Antibody Fv variants against a NifU family protein

The target is a NifU family protein from Bacteroidota, possibly a single domain of it: MQDILNKAQHALNQIRPYLISDGGDVKIIELNAEMVLKIELTGACKTCSMRHMTMKSGIEETLRREVPEIKAIITEQPITL

The starting Fv, with VH and VL each numbered sequentially: VH: EVQLVQSGAEVKEPGSSVKVSCKASGGNVRDLSISWVRQAPGQGLEWMGVIIAVFRMTNYAQKFQGRVTITADESTTTVYMELSSLRSDDTALYYCARDGPLGGGGGDPPPLLIPWGQGTLVTVSS VL: AIRMTQSPSSLSASVGDRVTITCRASQSIGIYLNWYQQKPGKAPKVLIYGASRLQSGVPSRFSGSGSGTDFTLTISRLQPEDFATYYCQQGYDDPLSFGGGTKVEIK

Co-folded model of the target and the binder:
Amino acid sequence: MQDILNKAQHALNQIRPYLISDGGDVKIIELNAEMVLKIELTGACKTCSMRHMTMKSGIEETLRREVPEIKAIITEQPITL
Amino acid sequence: EVQLVQSGAEVKEPGSSVKVSCKASGGNVRDLSISWVRQAPGQGLEWMGVIIAVFRMTNYAQKFQGRVTITADESTTTVYMELSSLRSDDTALYYCARDGPLGGGGGDPPPLLIPWGQGTLVTVSS
Amino acid sequence: AIRMTQSPSSLSASVGDRVTITCRASQSIGIYLNWYQQKPGKAPKVLIYGASRLQSGVPSRFSGSGSGTDFTLTISRLQPEDFATYYCQQGYDDPLSFGGGTKVEIK
């Protein structure tokens, strides 16, 4: 469990500088027993562009490639009411 | 501050290929999110495609799909755009520009396409 | 693909004039619209991003407004150095697209 979390954090750390320079970031919320990884995209957008979907896909593909043990990824975004 | 420095002007024959480089001087792999935009003489700006090196992703405008290939060399912080099967109407200034296609932070979107390279003139003989 | 219709294609104005350039998107793009200035022989330079945000180092006589499909760039007091071609550009979806440009000429 902790080894898989370490691999996921390492993979995210490789892309975090890019996200931060683009005005966002990502953090791990949890990894459950079913190997579902929950992450949060920080730097909320009120009206997200279609290019924002590319970011979510890129992050998820990076995690799946670097951490194949993960069964599913849940990506949360902060509420911007 | 990162600067984008492009390779020099080229004169090409129809049917050949051109490969233009764009070095992210003073940058690193996170600056290799690069769009390519061309401008024919006296014409407007035309987006060709983007590479996002950290995601190993490319996306091309349909007009150029099959003729354009954008690649990155992370060890030299350089992006390349190759355009094949050149025609005379491919004569243009080719710009690279750092792209932030994934702006999702801090409320309002950040600027896109900043900075720009100096441009590379590609002339395809008629 | 999202089409950007920019008008006028050219205009002539005097120093001190208020200049207005419009841009219309073929579908809603929210506030994902940028404005660029291009002088002959130079790469485009971003003036406005997010429809209304002024880029660092750009004079305050430049302003942008609009959301959804209709956008405006305004130069409140035209200066000699503002003679250039201006482009709008949507950043909402790939392929990115630009307006056709507006050439501003000083009388």
């Amino acid at each position: 469990m902790q080894d898989i979390l370490n691999k996921a954090q390492h993979a995210l750390n490789q892309i975090r500088p890019y996200l931060i320079s683009d005005g966002g970031d990502v953090k791990i919320i949890e990894l459950n027993a079913e190997m579902v990884l929950k992450i949060e995209l920080t730097g909320a957008c009120k009206t997200c562009s279609m290019r924002h979907m590319t970011m979510k896909s890129g992050i998820e593909e990076t995690l799946r490639r670097e951490v194949p043990e993960i069964k599913a990824i849940i990506t949360e975004q902060p509420i911007t009411l | 501050e990162v600067q984008l420095v492009q390779s020099g002007a080229e004169v090409k024959e129809p049917g050949s290929s051109v490969k233009v480089s764009c070095k992210a001087s003073g940058g690193n792999v996170r600056d290799l999110s690069i769009s390519w935009v061309r401008q024919a003489p006296g014409q407007g700006l035309e987006w060709m495609g983007v590479i996002i090196a950290v995601f190993r992703m490319t996306n091309y405008a349909q007009k150029f799909q099959g003729r354009v290939t954008i690649t990155a060399d992370e060890s030299t912080t350089t992006v390349y755009m190759e355009l094949s099967s050149l025609r005379s109407d491919d004569t243009a200034l080719y710009y690279c520009a750092r792209d932030g296609p994934l702006g999702g932070g801090g409320g309002d979107p950040p600027p896109l396409l900043i900075p720009w390279g100096q441009g590379t003139l590609v002339t395809v003989s008629s | 693909a999202i089409r950007m219709t920019q008008s006028p294609s050219s205009l002539s104005a005097s120093v001190g004039d208020r200049v207005t350039i419009t841009c219309r998107a073929s579908q809603s793009i929210g506030i994902y619209l940028n404005w660029y200035q291009q002088k002959p022989g130079k790469a485009p330079k971003v003036l406005i991003y997010g429809a209304s945000r002024l880029q660092s180092g750009v004079p305050s006589r430049f302003s942008g407004s609009g959301s959804g499909t209709d956008f405006t760039l305004t130069i409140s007091r035209l200066q000699p150095e503002d003679f250039a071609t201006y482009y709008c550009q949507q950043g909402y979806d790939d392929p990115l697209s630009f307006g056709g440009g507006t050439k501003v000429e000083i009388k």

Every structure and outcome here reflects how a structure prediction model sees the interface, and none comes from an experiment.

Problem. VH Asp31, in CDR-H1, has no lasting contact with the target. What does the replacement D31Y do?

Solution. Predicted binding is improved, and this variant becomes the parent. Tyr31 lies against target Pro17 and Tyr18, while VH Arg30 gives up its contact with Tyr18. An aromatic ring probably covers this helical patch better than a short, charged side chain can.

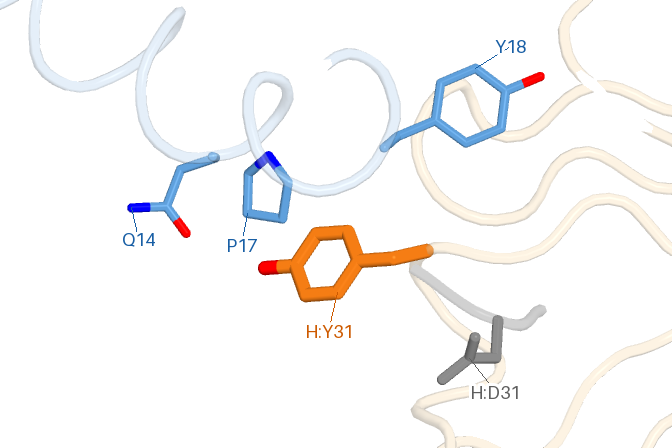
VH D31Y beside target Gln14, Pro17 and Tyr18, with the old side chain gray, the new one orange and target residues blue. These views use one predicted model apiece and draw its polar contacts as dashes; the text counts only contacts that most of the models share.

Problem. VH Asp99, in CDR-H3, forms a salt bridge with target Arg51. How does D99N compare with the parent?

Solution. Predicted binding is much weaker, so Asp99 stays. Asn99 makes no consistent contact, the pose shifts, and VL Tyr32 loses its hydrogen bonds to the backbone of target Thr47 and Ser49. Asparagine is similar in size but neutral, which suggests that the charge helps hold the Fv in position.

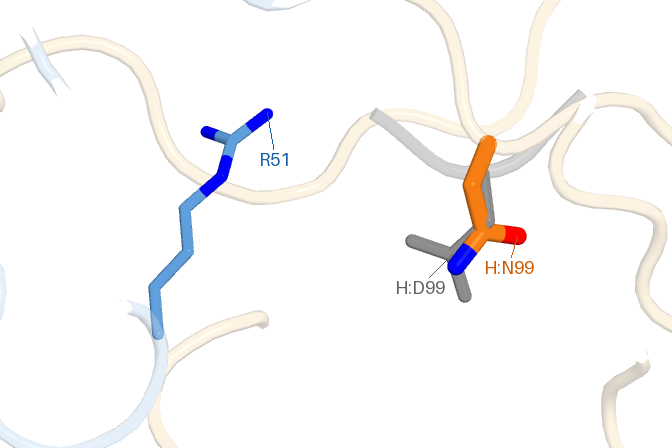
VH D99N with target Arg51.

Problem. VH Gly106, in CDR-H3, only grazes target Gly23, Gly43 and Ala44. What follows from G106S?

Solution. Predicted binding is essentially unchanged, and the parent is retained. Ser106 brushes Gly23 and Ala44, so its small side chain seems to fit beside these target loops without adding much.

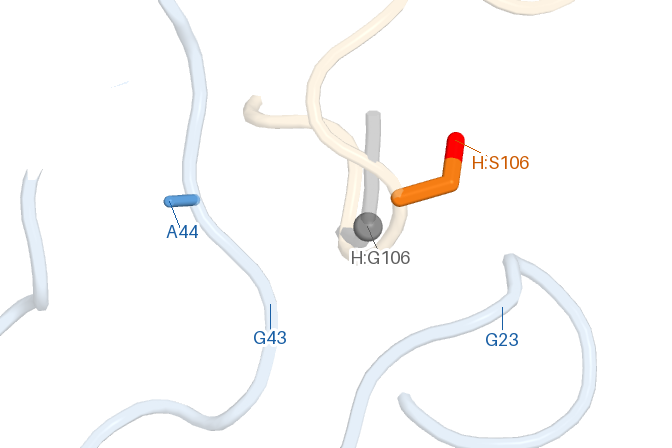
VH G106S near target Gly23, Gly43 and Ala44.

Problem. In the same loop, VH Gly104 lightly touches target Thr42, Gly43 and Met55. How does G104S fare?

Solution. The variant is about level with the parent by the score and is set aside. Ser104 hydrogen-bonds to target Asp22 and the backbone of Leu19, and rests against Leu19 and Met55. These gains may be offset by the cost of taking polar groups out of water.

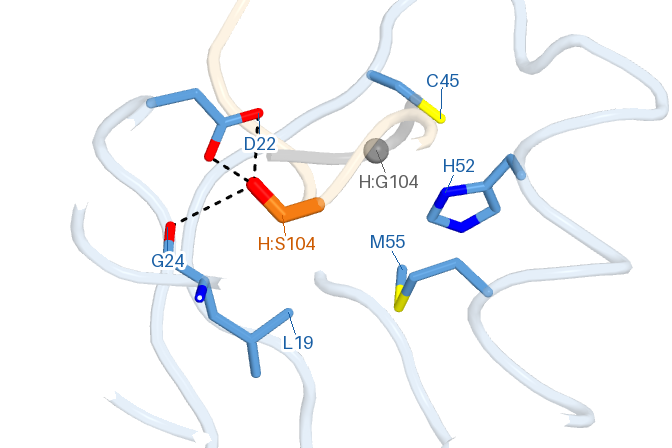
VH G104S among target residues including Leu19, Asp22 and Met55.

Problem. The backbone of VH Gly103 hydrogen-bonds to target His52. What is the effect of G103L?

Solution. Predicted binding stays much the same, so Gly103 remains. Leu103 contacts target Gly24 and Met55, and its backbone bonds to Asp22 and the Cys45 backbone in place of His52. New backbone bonds also link VH Gly106 to target Gly43 and VL Tyr92 to target Ser49. The loop appears to trade one workable arrangement for another.

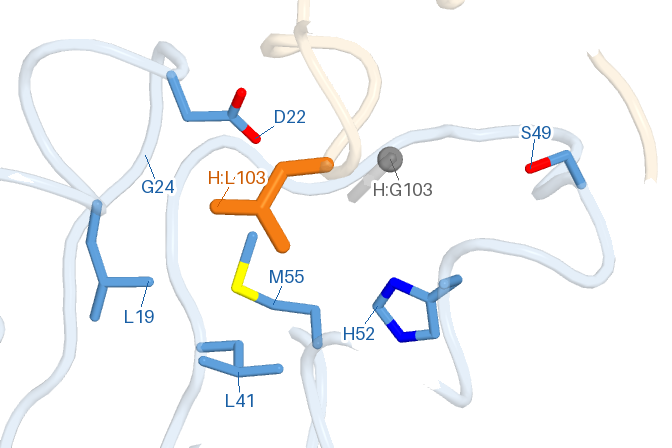
VH G103L with its target neighbors, including Asp22, Gly24, His52 and Met55.

Problem. VH Leu102, also in CDR-H3, sits against target Arg51 and Met55. What happens with L102G?

Solution. Predicted binding is sharply reduced, and the leucine is kept. Gly102 has no stable contact and the pose moves, with VL Tyr32 exchanging its bond to the target Ser49 backbone for one to Cys48. Leucine likely anchors this glycine-rich loop against the methionine and the hydrocarbon stem of the arginine.

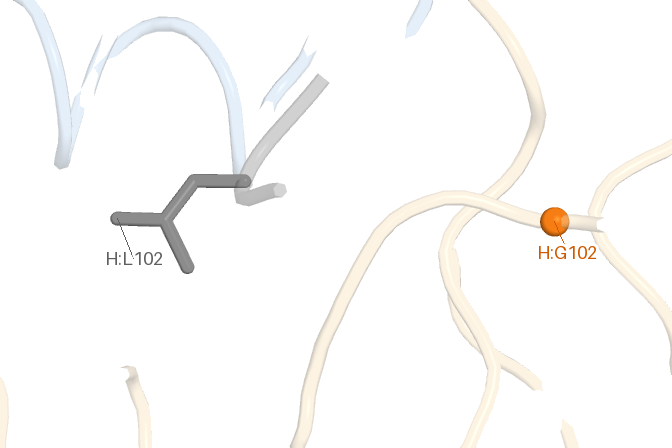
VH L102G, with the old binder laid onto the new pose and no target residue near enough to draw.

Problem. VH Ile52, in CDR-H2, leans on target Tyr18. How does I52F compare?

Solution. This variant is superior by the score and takes over as the parent. Phe52 only skims target Tyr18, Arg51 and Thr54, while VH Tyr31 gains a hydrogen bond to the target Gln14 backbone. The ring's own contacts hardly explain the result, though its bulk may help settle the neighboring CDR-H1.

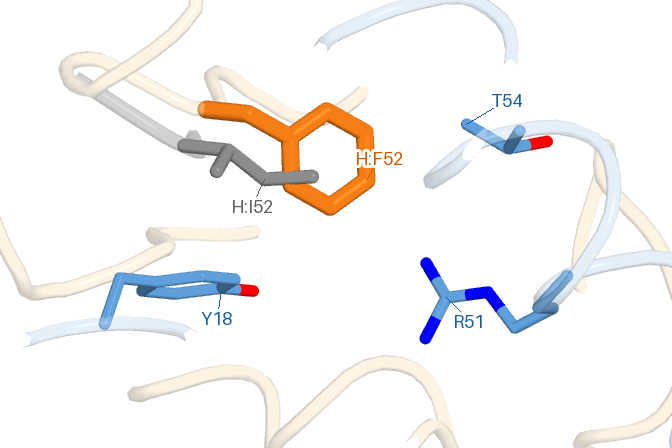
VH I52F with target Tyr18, Arg51 and Thr54.

Problem. VH Ser33, in CDR-H1, hydrogen-bonds to target Tyr18. What does S33D bring?

Solution. Predicted binding is stronger, and Asp33 joins Tyr31 and Phe52 in the parent. It keeps the hydrogen bond and also presses against Tyr18, although VH Leu102 loses contact with target Thr54. A carboxylate is a good acceptor for a tyrosine hydroxyl, which may account for the gain.

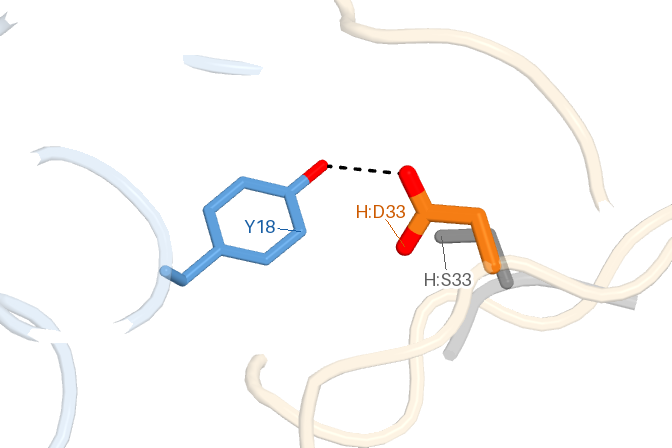
VH S33D with target Tyr18.

Problem. VH Gly105, in CDR-H3, uses its backbone to hydrogen-bond with target Asp22. What is the result of G105F?

Solution. There is no clear change in predicted binding, and the replacement is not adopted. Phe105 spreads over target Leu19, Asp22, Gly23, Gly24, Gly43, His52 and Met55, but the bonds to Asp22 are gone. The added packing may simply balance their loss.

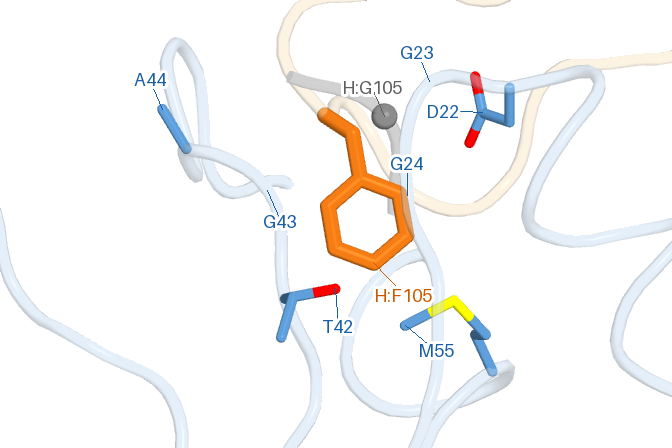
VH G105F near target residues including Asp22, Gly23, Gly24, Gly43 and Met55.

Problem. VH Gly100, early in CDR-H3, makes no regular contact with the target. How does G100P perform?

Solution. Predicted binding is about equal to that of the parent, which stands. Pro100 also stays clear of the target, while VH Leu102 regains contact with target Thr54. Proline restricts the backbone, and the loop seems to accept this without benefiting.

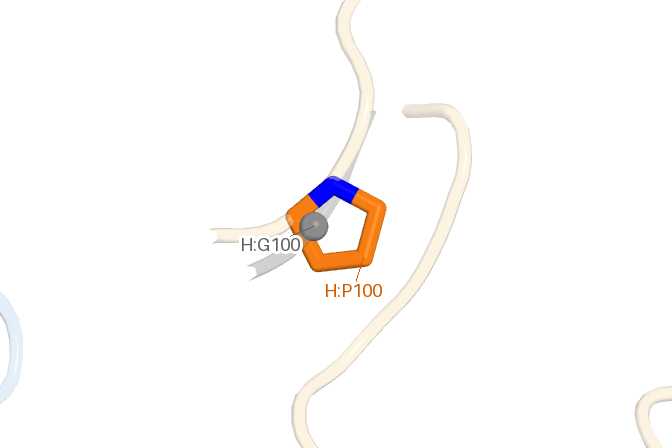
VH G100P, with no target residue close enough to show.

Problem. VL Gly91, in CDR-L3, makes glancing contact with target Ser49 and Arg51. What does G91D do?

Solution. By the score the two are comparable, so Gly91 stays. Asp91 touches the same residues just as lightly, and elsewhere VH Arg30 gains a hydrogen bond to target Gln14. No new salt bridge forms with Arg51, perhaps because the arginine already pairs with VH Asp99 and VL Asp94.

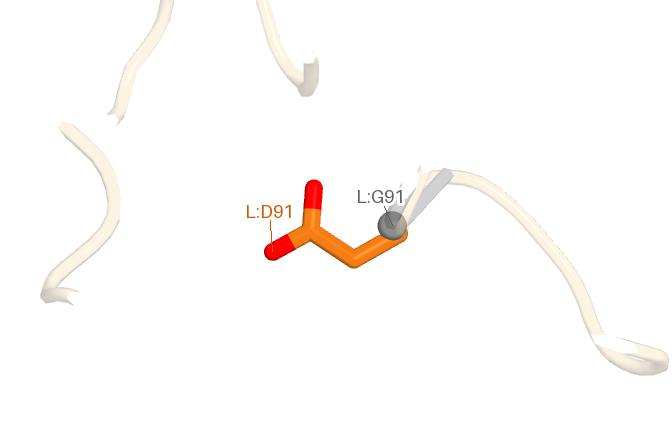
VL G91D, with no target residue within drawing range.

Problem. VH Tyr31 covers target Pro17 and Tyr18 and hydrogen-bonds to the Gln14 backbone. With Phe52 and Asp33 present, what is the effect of Y31D?

Solution. The variant is far inferior by the score, and Tyr31 is retained. Asp31 holds no contact, and VH Phe55 comes away from target Ile15. VH Val29 and Arg30 now meet target Tyr18, and VH Met57 meets target Ser57, apparently without compensating. This supports the inference that the ring matters in both backgrounds.

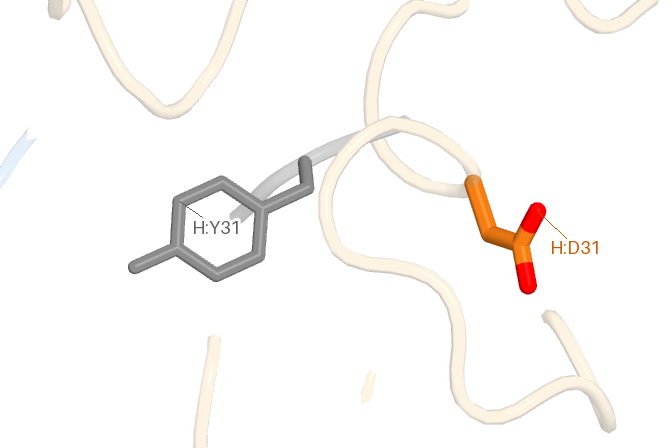
VH Y31D, shown with the old binder placed on the new pose and no target residue close enough to appear.

Problem. In the current parent, VH Gly106 shares a backbone hydrogen bond with target Gly43. How does G106S fare here?

Solution. Once again predicted binding is practically unchanged, and glycine remains. Ser106 bonds to the backbone of target Gly23 instead, and VH Arg30 picks up a bond to target Gln14. Either backbone partner seems to serve.

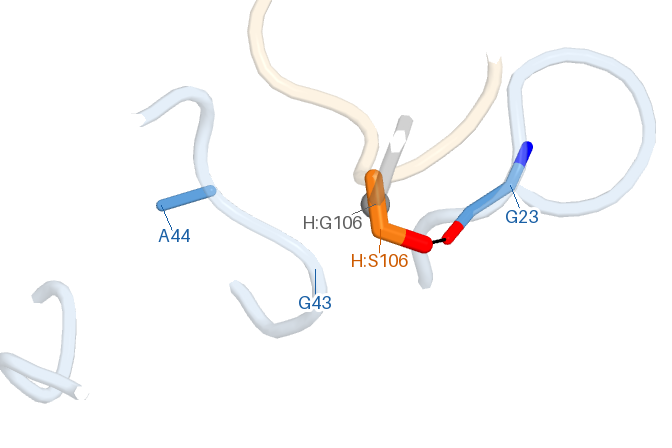
VH G106S beside target Gly23, Gly43 and Ala44.

Problem. VH Val54, in CDR-H2, nestles against target Ile15 and Tyr18. What follows from V54N?

Solution. Predicted binding is greatly reduced, so the parent keeps valine. Asn54 finds no lasting partner, VH Tyr31 separates from target Pro17, and VH Met57 from target Gly58. A polar amide probably suits this hydrophobic patch poorly, loosening nearby contacts as well.

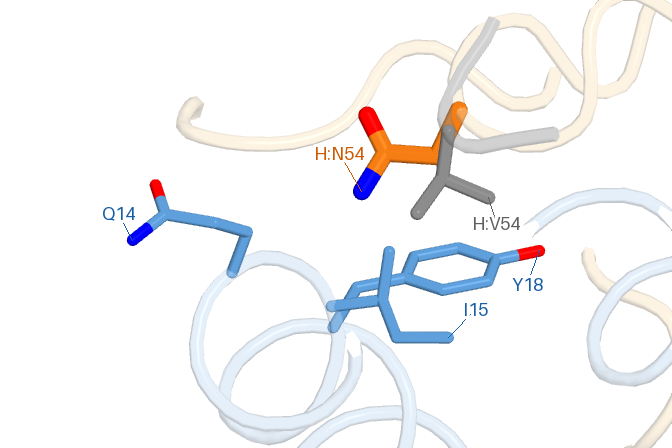
VH V54N with target Gln14, Ile15 and Tyr18.

Problem. VH Arg30, in CDR-H1, has only a faint contact with target Gln14. What happens with R30T?

Solution. Predicted binding becomes much weaker, and Arg30 is kept. Thr30 has no consistent contact, and VH Tyr31 loses its bond to the target Gln14 backbone. The arginine's own contact is too slight to explain so large a drop, but it may support the loop shape that positions Tyr31.

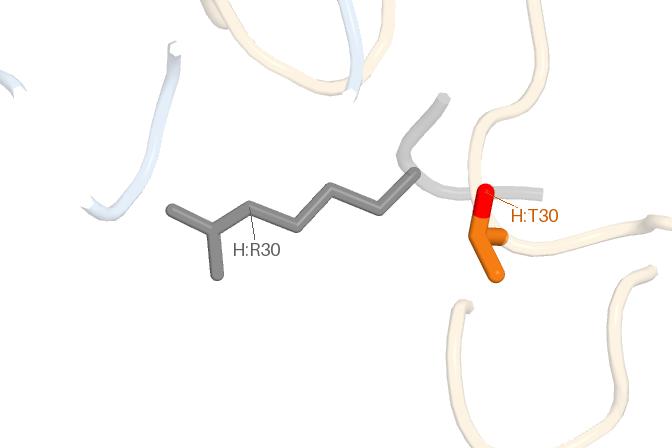
VH R30T, with the old binder overlaid on the new pose and no target residue near enough to include.

Problem. VH Asp33 both touches and hydrogen-bonds to target Tyr18. How does D33E compare?

Solution. It is markedly inferior by the score, leaving Asp33 in place. Glu33 still touches Tyr18 but loses the hydrogen bond. VH Tyr31 switches its bond from the backbone of target Gln14 to that of Pro17, and VH Leu102 contacts target Thr54. The charge is the same, so the extra methylene probably misplaces the carboxylate, whereas the shorter serine and aspartate both make the bond.

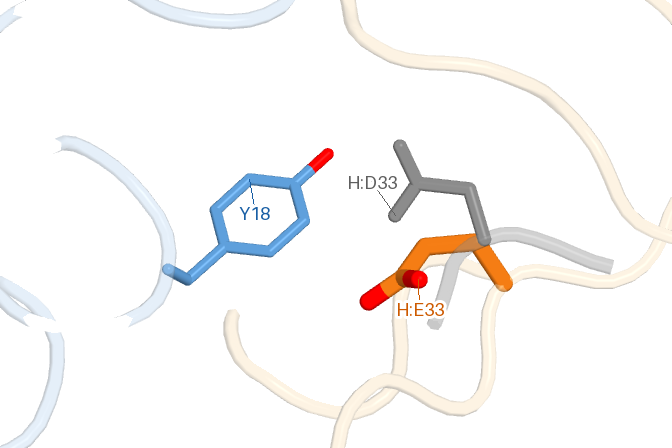
VH D33E next to target Tyr18.

Problem. The backbone of VH Gly104 now hydrogen-bonds to target Asp22. What does G104H do?

Solution. Predicted binding holds roughly steady, and the parent is unchanged. His104 bonds to Asp22 and lies against target Leu19, Asp22 and Met55. As with serine, there seems to be room for a side chain but little to gain from it.

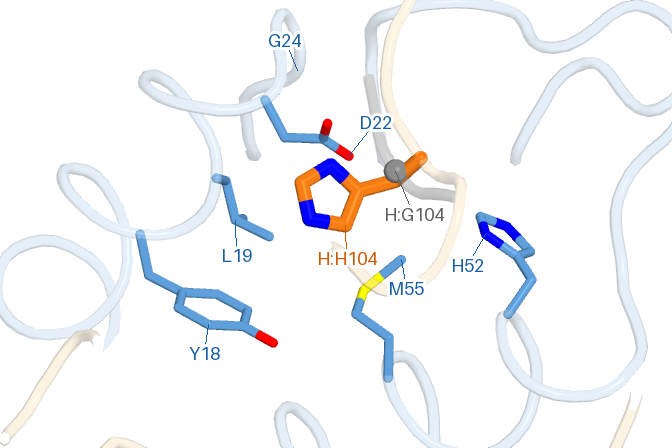
VH G104H among target residues including Leu19, Asp22 and Met55.

The best design carries VH D31Y, S33D and I52F, has a confidently predicted interface, and is far superior to the start by the score: VH: EVQLVQSGAEVKEPGSSVKVSCKASGGNVRYLDISWVRQAPGQGLEWMGVIFAVFRMTNYAQKFQGRVTITADESTTTVYMELSSLRSDDTALYYCARDGPLGGGGGDPPPLLIPWGQGTLVTVSS VL: AIRMTQSPSSLSASVGDRVTITCRASQSIGIYLNWYQQKPGKAPKVLIYGASRLQSGVPSRFSGSGSGTDFTLTISRLQPEDFATYYCQQGYDDPLSFGGGTKVEIK

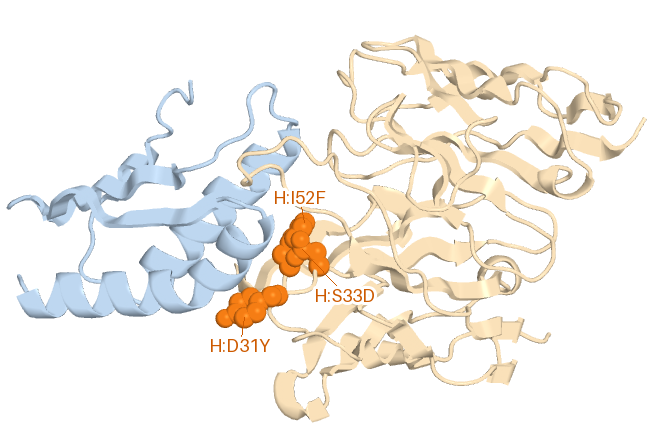
The final complex, with the target pale blue, the binder pale orange and side chains that differ from the start as orange spheres.

The predictions favor a binder that surrounds target Tyr18 and its helical neighbors. That means an aromatic ring at VH 31, a short hydrogen-bond acceptor at VH 33 (aspartate ahead of serine), and a nonpolar side chain at VH 54. They also prefer Phe52, which meets target Thr54 in the final model, and Arg30, though both may act indirectly.

Around target Arg51 and Met55, they favor a negative charge at VH 99 and hydrophobic bulk at VH 102. VH Phe55 and VL Tyr32, Tyr92 and Asp94 also make modelled contacts but were never varied. VH 100, VH 103 to 106 and VL 91 tolerate the replacements tried, without predicted gain. The changes to avoid are those that remove the ring at VH 31, neutralize Asp99, strip away Leu102, put asparagine at VH 54 or threonine at VH 30, or lengthen Asp33 to glutamate.